# Mutating a helical minibinder against a DUF1330 domain-containing protein

Target, a DUF1330 domain-containing protein: MSLYALNLFDLAENDLYLRYSRRSAQAVARHGGRVVALGRFAGDAGSDPGVAPRRVMILVEWPSREAFSAFLEDPENADLHPLREGGTQNYLWWTYERLEDLRPIFRGRRRGGL

Starting minibinder, 66 residues: EPITAEELKQLLKEEAAKANPKTRRKIERIAEEFEEGIKEMEGQALKLYVAITHFLLKEIIYEQNQ

Modelled complex:
């Protein structure tokens, strides 16, 4: 089952994210991930749960949970962690299972016919 | 259509020439890193790196104009 990883962050005022991006592009591709969306905060926000909007959004699709875990745990990626931490601020991420439709989320959609 | 690595190299040069001195230094740093990085990349890694580098360029230009 495909897994989305949503990444939300601000860029720090240095070149560490630039160095990170060079290395992370190879690491992401090696583990079968692909970037499906890149976004900049457009200035609109709805309900506020106490978290300020981050300026950058990157949505990565992984072919499986195992592929994502392998990417995170790969010892060849260990030097990437300080580059990301130093090159970004206010970093948030979490994952989602890819769904074909909203049926698993809509409670009322399970009413049968007849 | 996605920008190619060669198109992005050229765009980096063009945008650096137009930018203010602070922004130009940032673009030139990106261009230097990009030229070295693409020598070791192909396939999906290259496509991702081109897309991210193009995004970073657009962010730097956006910040200069704010």
């Amino acid at each position: 089952m495909s897994l989305y990883a949503l990444n939300l962050f601000d860029l720090a005022e240095n070149d560490l994210y630039l160095r990170y991006s060079r290395r992370s592009a190879q690491a992401v591709a090696r583990h079968g991930g692909r970037v499906v969306a890149l976004g900049r905060f457009a200035g609109d926000a709805g309900s506020d749960p106490g978290v300020a909007p981050r300026r950058v959004m990157i949505l990565v699709e992984w072919p499986s949970r195992e592929a994502f875990s392998a990417f995170l745990e790969d010892p060849e990626n260990a030097d990437l962690h300080p580059l990301r931490e130093g090159g970004t601020q206010n970093y948030l991420w979490w994952t989602y299972e890819r769904l074909e439709d909203l049926r698993p989320i809509f409670r009322g959609r399970r009413r049968g016919g007849l | 259509e996605p920008i190619t690595a060669e198109e992005l190299k050229q765009l980096l040069k063009e945008e650096a020439a137009k930018a203010n001195p602070k922004t130009r230094r940032k673009i030139e740093r990106i261009a230097e890193e990009f030229e070295e990085g693409i020598k070791e990349m192909e396939g999906q890694a290259l496509k991702l790196y081109v897309a991210i580098t193009h995004f970073l360029l657009k962010e730097i230009i956006y910040e200069q104009n704010q």

The site combined a target helix, bearing Tyr17, Leu18, Ser21, Arg22, Ala25 and Gln26, with neighboring strands bearing Val35, Leu38, Arg40 and Val56. The binder's second helix lay against target Leu18 and Arg22, and its third ran across both the helix and the strands. All structures and outcomes described here were computed, and none was verified by measurement.

## Design 1: Gly37Ser

Gly37Ser, compared with the starting design, was predicted to reduce affinity sharply. Gly37, in the binder's second helix, had only grazed target Arg22. Serine packed against that arginine, while binder Glu33 and Met41 both stopped doing so. Even a small side chain appeared to occupy room that the arginine needed. The starting sequence remained the working design.

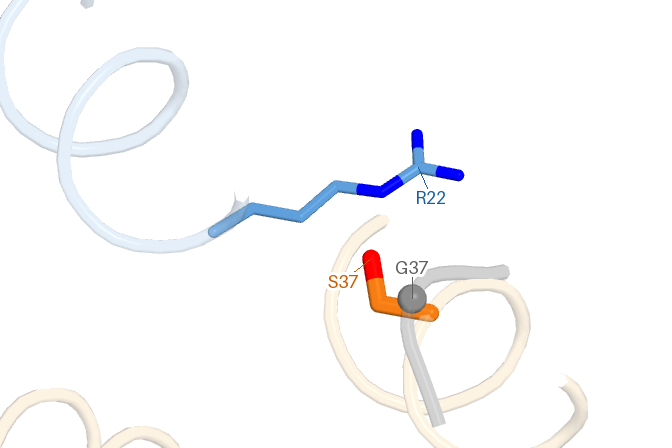
Gly37Ser beside target Arg22, with the old residue in gray, the new side chain in orange and the target in blue. Only one of the repeated predictions is pictured each time, with dashes for its possible hydrogen bonds; the discussion ignores those that don't recur across predictions.

## Design 2: Ala45Leu

For Ala45Leu, the model expected binding to fall steeply. Ala45, early in the binder's third helix, had rested against target Gln26. The mutant could not be placed reliably on the target, so its contacts were unknown. A branched leucine may have been too large where a methyl group had fitted.

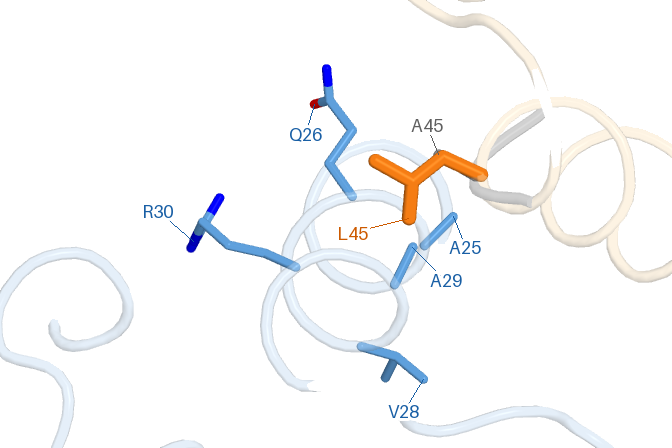
Ala45Leu laid onto the earlier design's pose, with target Ala25, Gln26, Val28, Ala29 and Arg30.

## Design 3: Leu48Tyr

Per the model, binding after Leu48Tyr moved neither up nor down appreciably. From the third helix, binder Leu48 had contacted target Ala25, Val28 and Val35. Tyrosine kept Ala25 and Val35 but lost Val28. Elsewhere, binder Ile52 gained target Tyr17 and Ser21, and binder Phe55 replaced Tyr62 against target Arg40. The interface seemed to accommodate the ring without net benefit, and leucine stayed.

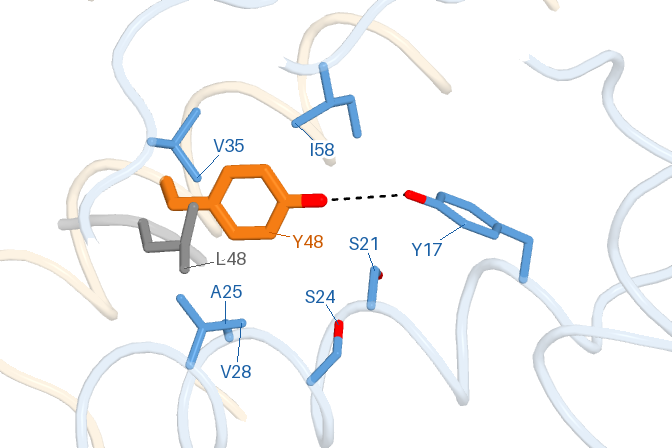
Leu48Tyr among target residues including Ala25, Val28 and Val35.

## Design 4: Lys47Ala

Lys47Ala was predicted to preserve the working design's affinity. Neither residue at this third-helix position made lasting contact with the target, which suggested that the lysine's length and charge mattered little to the interface. The mutation was not kept.

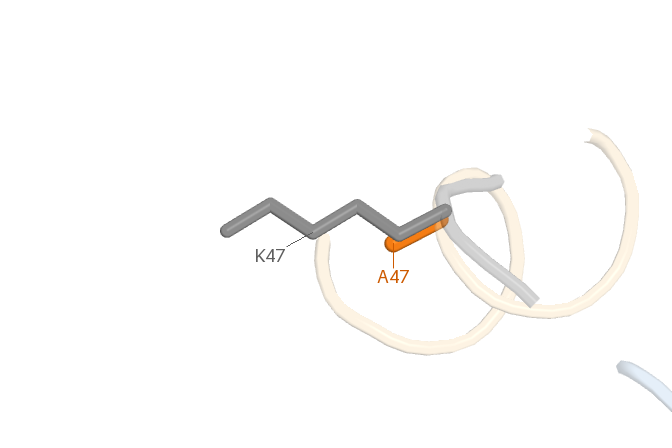
Lys47Ala, with no target residue near enough to draw.

## Design 5: Glu33Gln

With Glu33Gln, binding was expected to fall. Glu33, in the binder's second helix, had lain against target Leu18 and Arg22 and formed a salt bridge with the arginine. Glutamine kept the Leu18 contact but offered Arg22 only a hydrogen bond. The salt bridge from binder Glu59 to target Arg55 also disappeared. Since glutamine is nearly the same shape as glutamate, the missing charge was the likely cause.

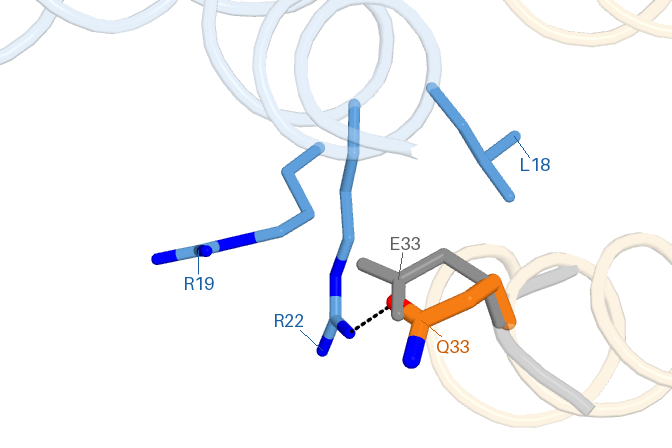
Glu33Gln with target Leu18, Arg19 and Arg22.

## Design 6: Met41Gly

Modelled binding after Met41Gly moved far below that of the working design. Met41, in the loop between the binder's second and third helices, had packed against target Arg22 and Gln26. Glycine merely brushed Gln26. Binder Ile52 also lost target Leu38, although binder Glu33 gained target Arg19. Removing the side chain probably both stripped away packing surface and loosened the loop.

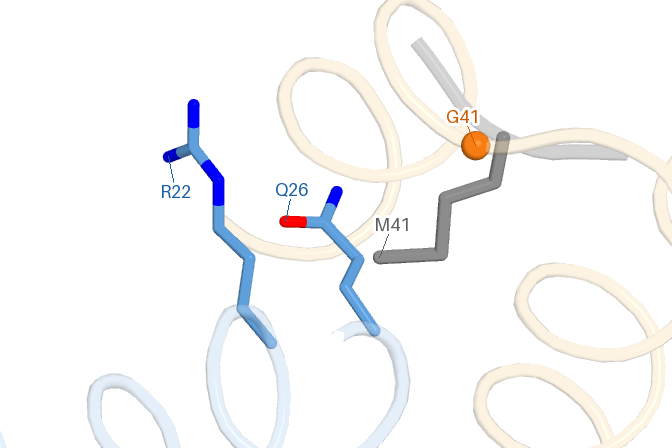
Met41Gly with target Arg22 and Gln26.

## Design 7: Tyr49Phe

Tyr49Phe was predicted to reduce affinity for the target. Tyr49, in the binder's third helix, had covered target Ser21, Arg22 and Ala25. Phenylalanine, the same ring without the hydroxyl, retained Ser21 and Arg22 but no longer reached Ala25. The reduced coverage of the target helix may have accounted for the loss.

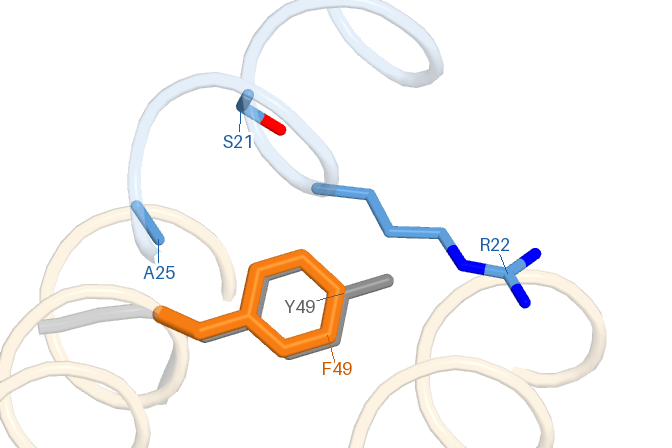
Tyr49Phe with target Ser21, Arg22 and Ala25.

## Design 8: Ile52Val

For Ile52Val, the model expected binding to hold. Binder Ile52, in the third helix, had packed against target Leu38, whereas the shorter valine only skimmed target Tyr17, Ser21 and Leu38. The salt bridge from binder Glu59 to target Arg55 was lost too, so neither interaction seemed essential. The working design kept isoleucine.

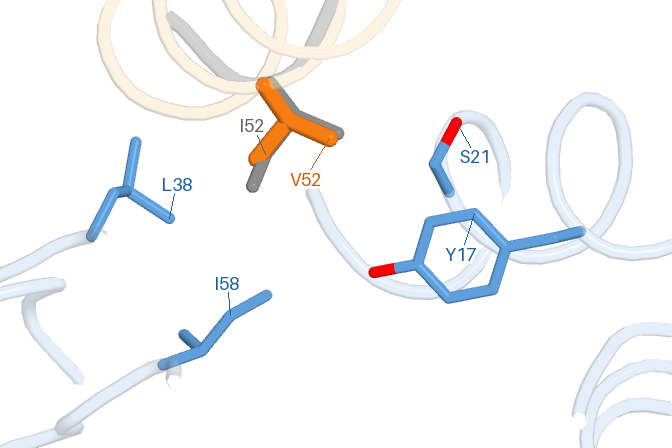
Ile52Val with target Tyr17, Ser21, Leu38 and Ile58.

## Design 9: Gly37Asp

After Gly37Asp, computed binding moved sharply downward. Where glycine had scarcely met target Arg22, aspartate packed against it and formed a salt bridge. However, binder Glu33 and Met41 again lost their packing against that arginine, and Glu33 also left target Leu18. New contacts from binder Ile52 and Phe55 did not compensate. Together with the serine result, this suggested that space at position 37 mattered more than a complementary charge.

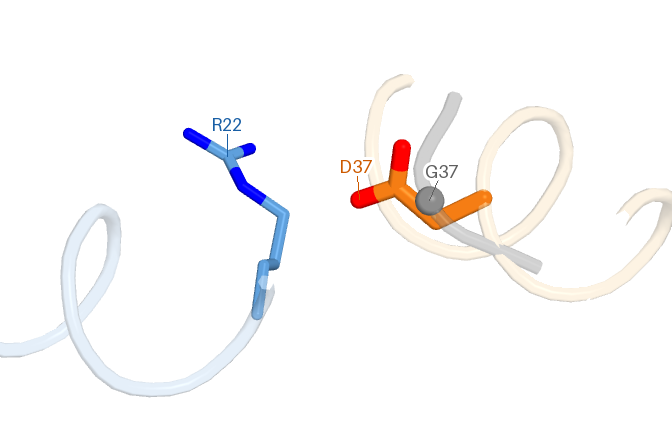
Gly37Asp beside target Arg22.

## Design 10: Leu46Asn

Leu46Asn, compared with the working design, was predicted to enhance affinity. Neither side chain at this third-helix position steadily touched the target, but binder Glu40 gained a hydrogen bond to target Gln26 involving the backbone. Replacing a hydrophobic residue with a polar one may have changed how the nearby loop settled, though direct contacts did not explain the gain. Leu46Asn was carried forward into the working design.

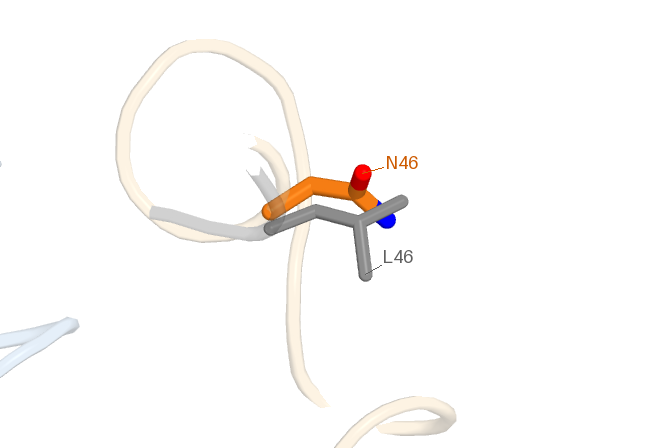
Leu46Asn, with no target residue within drawing distance.

## Design 11: Tyr49Phe on the Leu46Asn background

For Tyr49Phe in the new working design, the model expected binding to fall steeply. The ring again kept target Ser21 and Arg22 and lost Ala25. Among other rearrangements, binder Lys26 gained a salt bridge with target Glu13, while the newly acquired hydrogen bond from binder Glu40 to target Gln26 disappeared. Losing that bond might have explained the larger penalty. Tyrosine stayed.

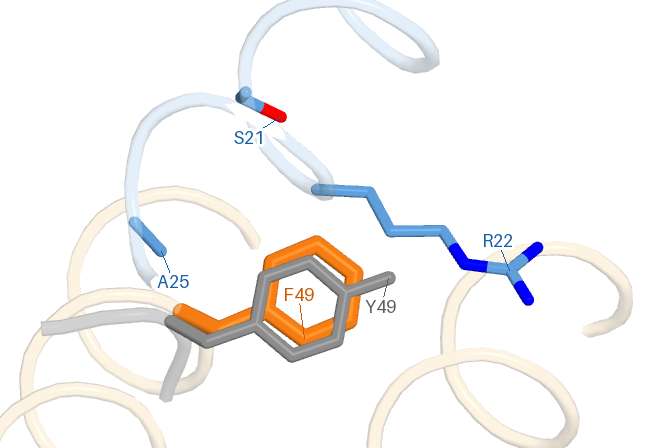
Tyr49Phe shown against target Ser21, Arg22 and Ala25.

## Design 12: Leu48Asn

Per the model, binding after Leu48Asn moved upward relative to the working design. Here binder Leu48 had contacted target Val28 and Val35. Asparagine packed against target Ala25 and Val35 and hydrogen-bonded to the backbone of target Gly33 and Val35. Binder Gln44 gained target Ala29 and Arg34, and binder Ile52 gained Val35, while binder Leu56 lost target Leu18.

An amide can both donate and accept hydrogen bonds, so asparagine probably satisfied backbone groups at the start of the target strand that leucine could not. The working design became Leu46Asn/Leu48Asn.

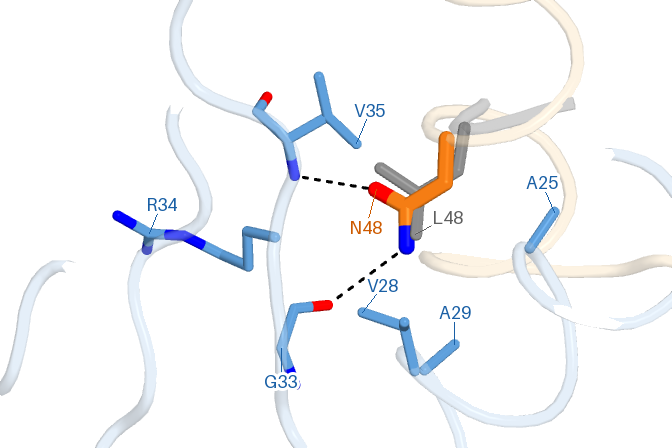
Leu48Asn with target Ala25, Val28, Ala29, Gly33, Arg34 and Val35.

## Design 13: Tyr49Phe on the Leu46Asn/Leu48Asn background

Tyr49Phe was now predicted to preserve affinity. Phenylalanine matched tyrosine's contacts with target Ser21, Arg22 and Ala25. Binder Leu56 regained target Leu18, and binder Glu33 lost its packing against Arg22. Across these backgrounds, the penalty appeared only when the ring lost Ala25, so binder Asn48 may have held the helix close enough to make the hydroxyl dispensable. The mutation was not adopted.

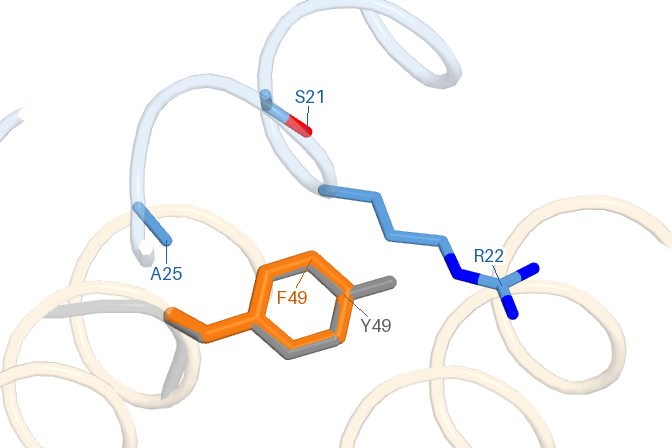
Tyr49Phe alongside target Ser21, Arg22 and Ala25.

## Design 14: Pro2Arg

With Pro2Arg, binding was expected to hold. Position 2 lay in the binder's N-terminal loop, where neither proline nor arginine engaged the target consistently. The added charge apparently found no partner there, and proline stayed.

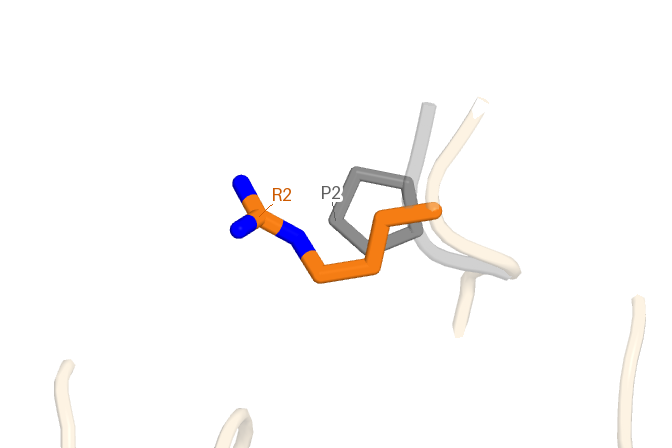
Pro2Arg, with no target residue close enough to show.

## Design 15: Glu42Gly

Modelled binding after Glu42Gly moved downward. Neither residue at this binder loop position held a target contact, but the neighbors changed. Binder Met41 lost target Arg22 and Ala25, and binder Gln44 lost target Ala29. In exchange, binder Glu40 hydrogen-bonded to target Gln26 and binder Asn48 met target Arg34. Glycine's flexibility may have unsettled the loop that positioned Met41.

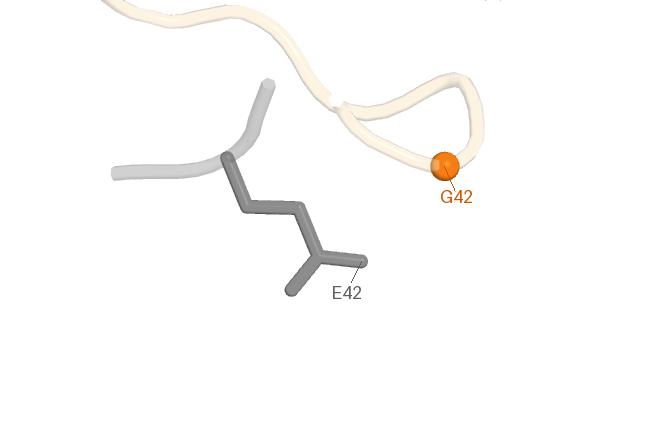
Glu42Gly, with the old binder laid onto the new pose and no target residue near enough to draw.

## Design 16: Lys58Gln

Lys58Gln was predicted to leave affinity about unchanged. Both residues at this third-helix position made only glancing contact with target Arg40. Removing a positive charge near an arginine can relieve repulsion, but there was apparently little to relieve here. Lysine was retained.

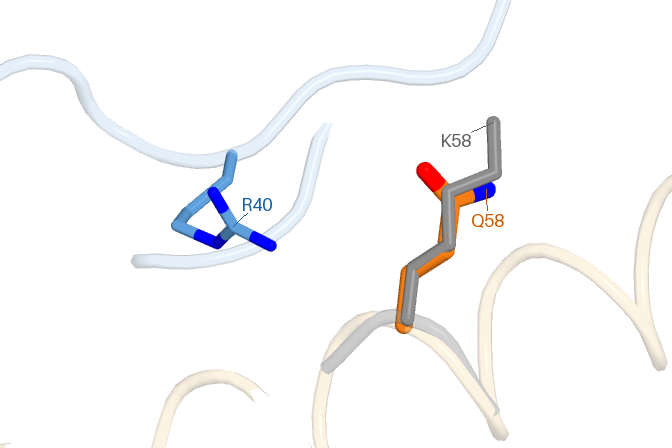
Lys58Gln near target Arg40.

## Design 17: Asn48Tyr

For Asn48Tyr, the model expected binding to fall. Tyrosine packed against target Ala25, Val28 and Val35 but gave up asparagine's hydrogen bonds to the backbone of target Gly33 and Val35. Binder Gln44 lost target Ala29, and binder Ile52 lost Val35. This agreed with tyrosine's earlier tie with leucine: both supplied packing, while asparagine's advantage seemed to come from backbone pairing.

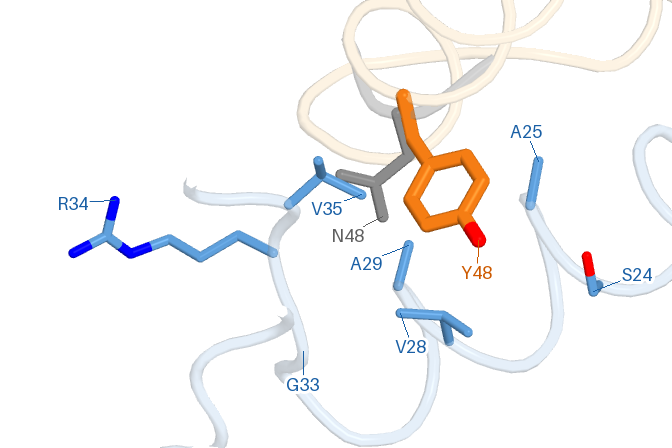
Asn48Tyr among target residues including Ala25, Val28, Gly33 and Val35.

## Design 18: Glu59Gln

After Glu59Gln, predicted binding moved downward. Glu59, late in the binder's third helix, had packed against target Arg40 and formed a salt bridge with it. Glutamine instead hydrogen-bonded to the backbone of target Leu11, and the binder shifted on the target. Binder Arg29 and Ile30 left target Leu18, and binder Glu33 stopped packing against target Arg22, while new contacts formed with target Glu13, Asn14 and Asp15. The charge pair had probably helped keep the whole binder in register.

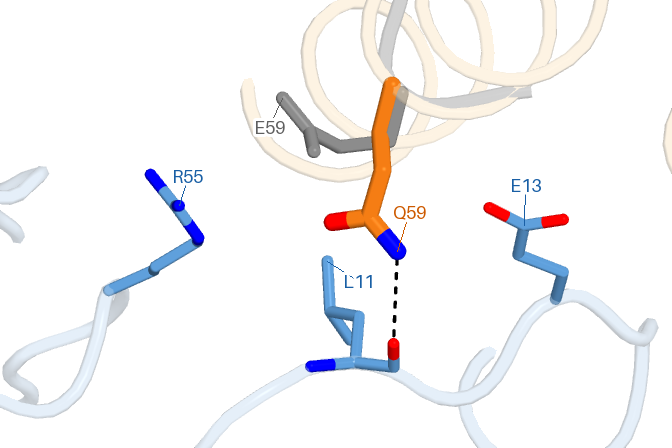
Glu59Gln, with the old binder laid onto the new pose, near target Leu11, Glu13 and Arg55.

## The final design

The best design overall was Leu46Asn/Leu48Asn, from design 12. It was predicted to bind far better than the start, and its interface was modelled with confidence.

Final sequence: EPITAEELKQLLKEEAAKANPKTRRKIERIAEEFEEGIKEMEGQANKNYVAITHFLLKEIIYEQNQ

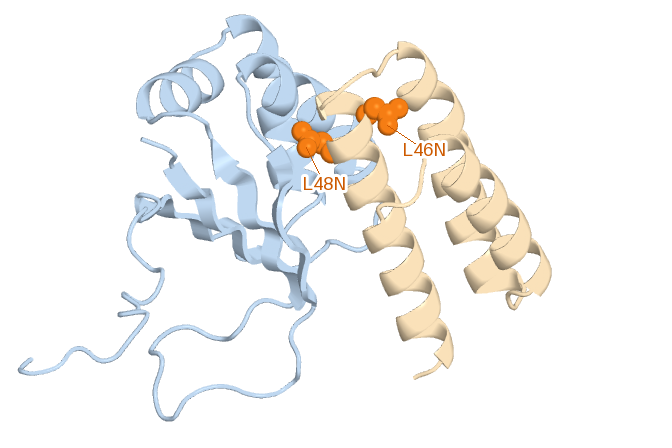
The whole final complex, with the target pale blue, the binder pale orange and the Leu46Asn/Leu48Asn side chains as orange spheres.

## What this target wants from a binder

The predictions favored acidic side chains opposite the target's arginines, with binder Glu33 at Arg22 and binder Glu59 at Arg40. Glutamine was a poorer substitute at both. Placement mattered as well as charge, since binder position 37, also beside Arg22, favored glycine strongly over aspartate or serine.

Along the target helix, they favored a binder with methionine's long side chain at 41, a small alanine at 45 and a ring at 49 that reached target Ala25. Tyrosine did this in every background, and phenylalanine only once Asn48 was present. At the target strand, they favored asparagine at binder position 48, hydrogen-bonded to the backbone, over leucine or tyrosine. Asparagine also outperformed leucine at 46, apparently indirectly.

Binder Arg29, Ile30, Gln44, Phe55, Leu56 and Tyr62 also lined the interface but were never varied, and the mutations tried at 2, 47, 52 and 58 made little predicted difference. The changes to avoid, by these predictions, were added bulk at 37 or 45, loss of charge at 33 or 59, and glycine at loop positions 41 or 42.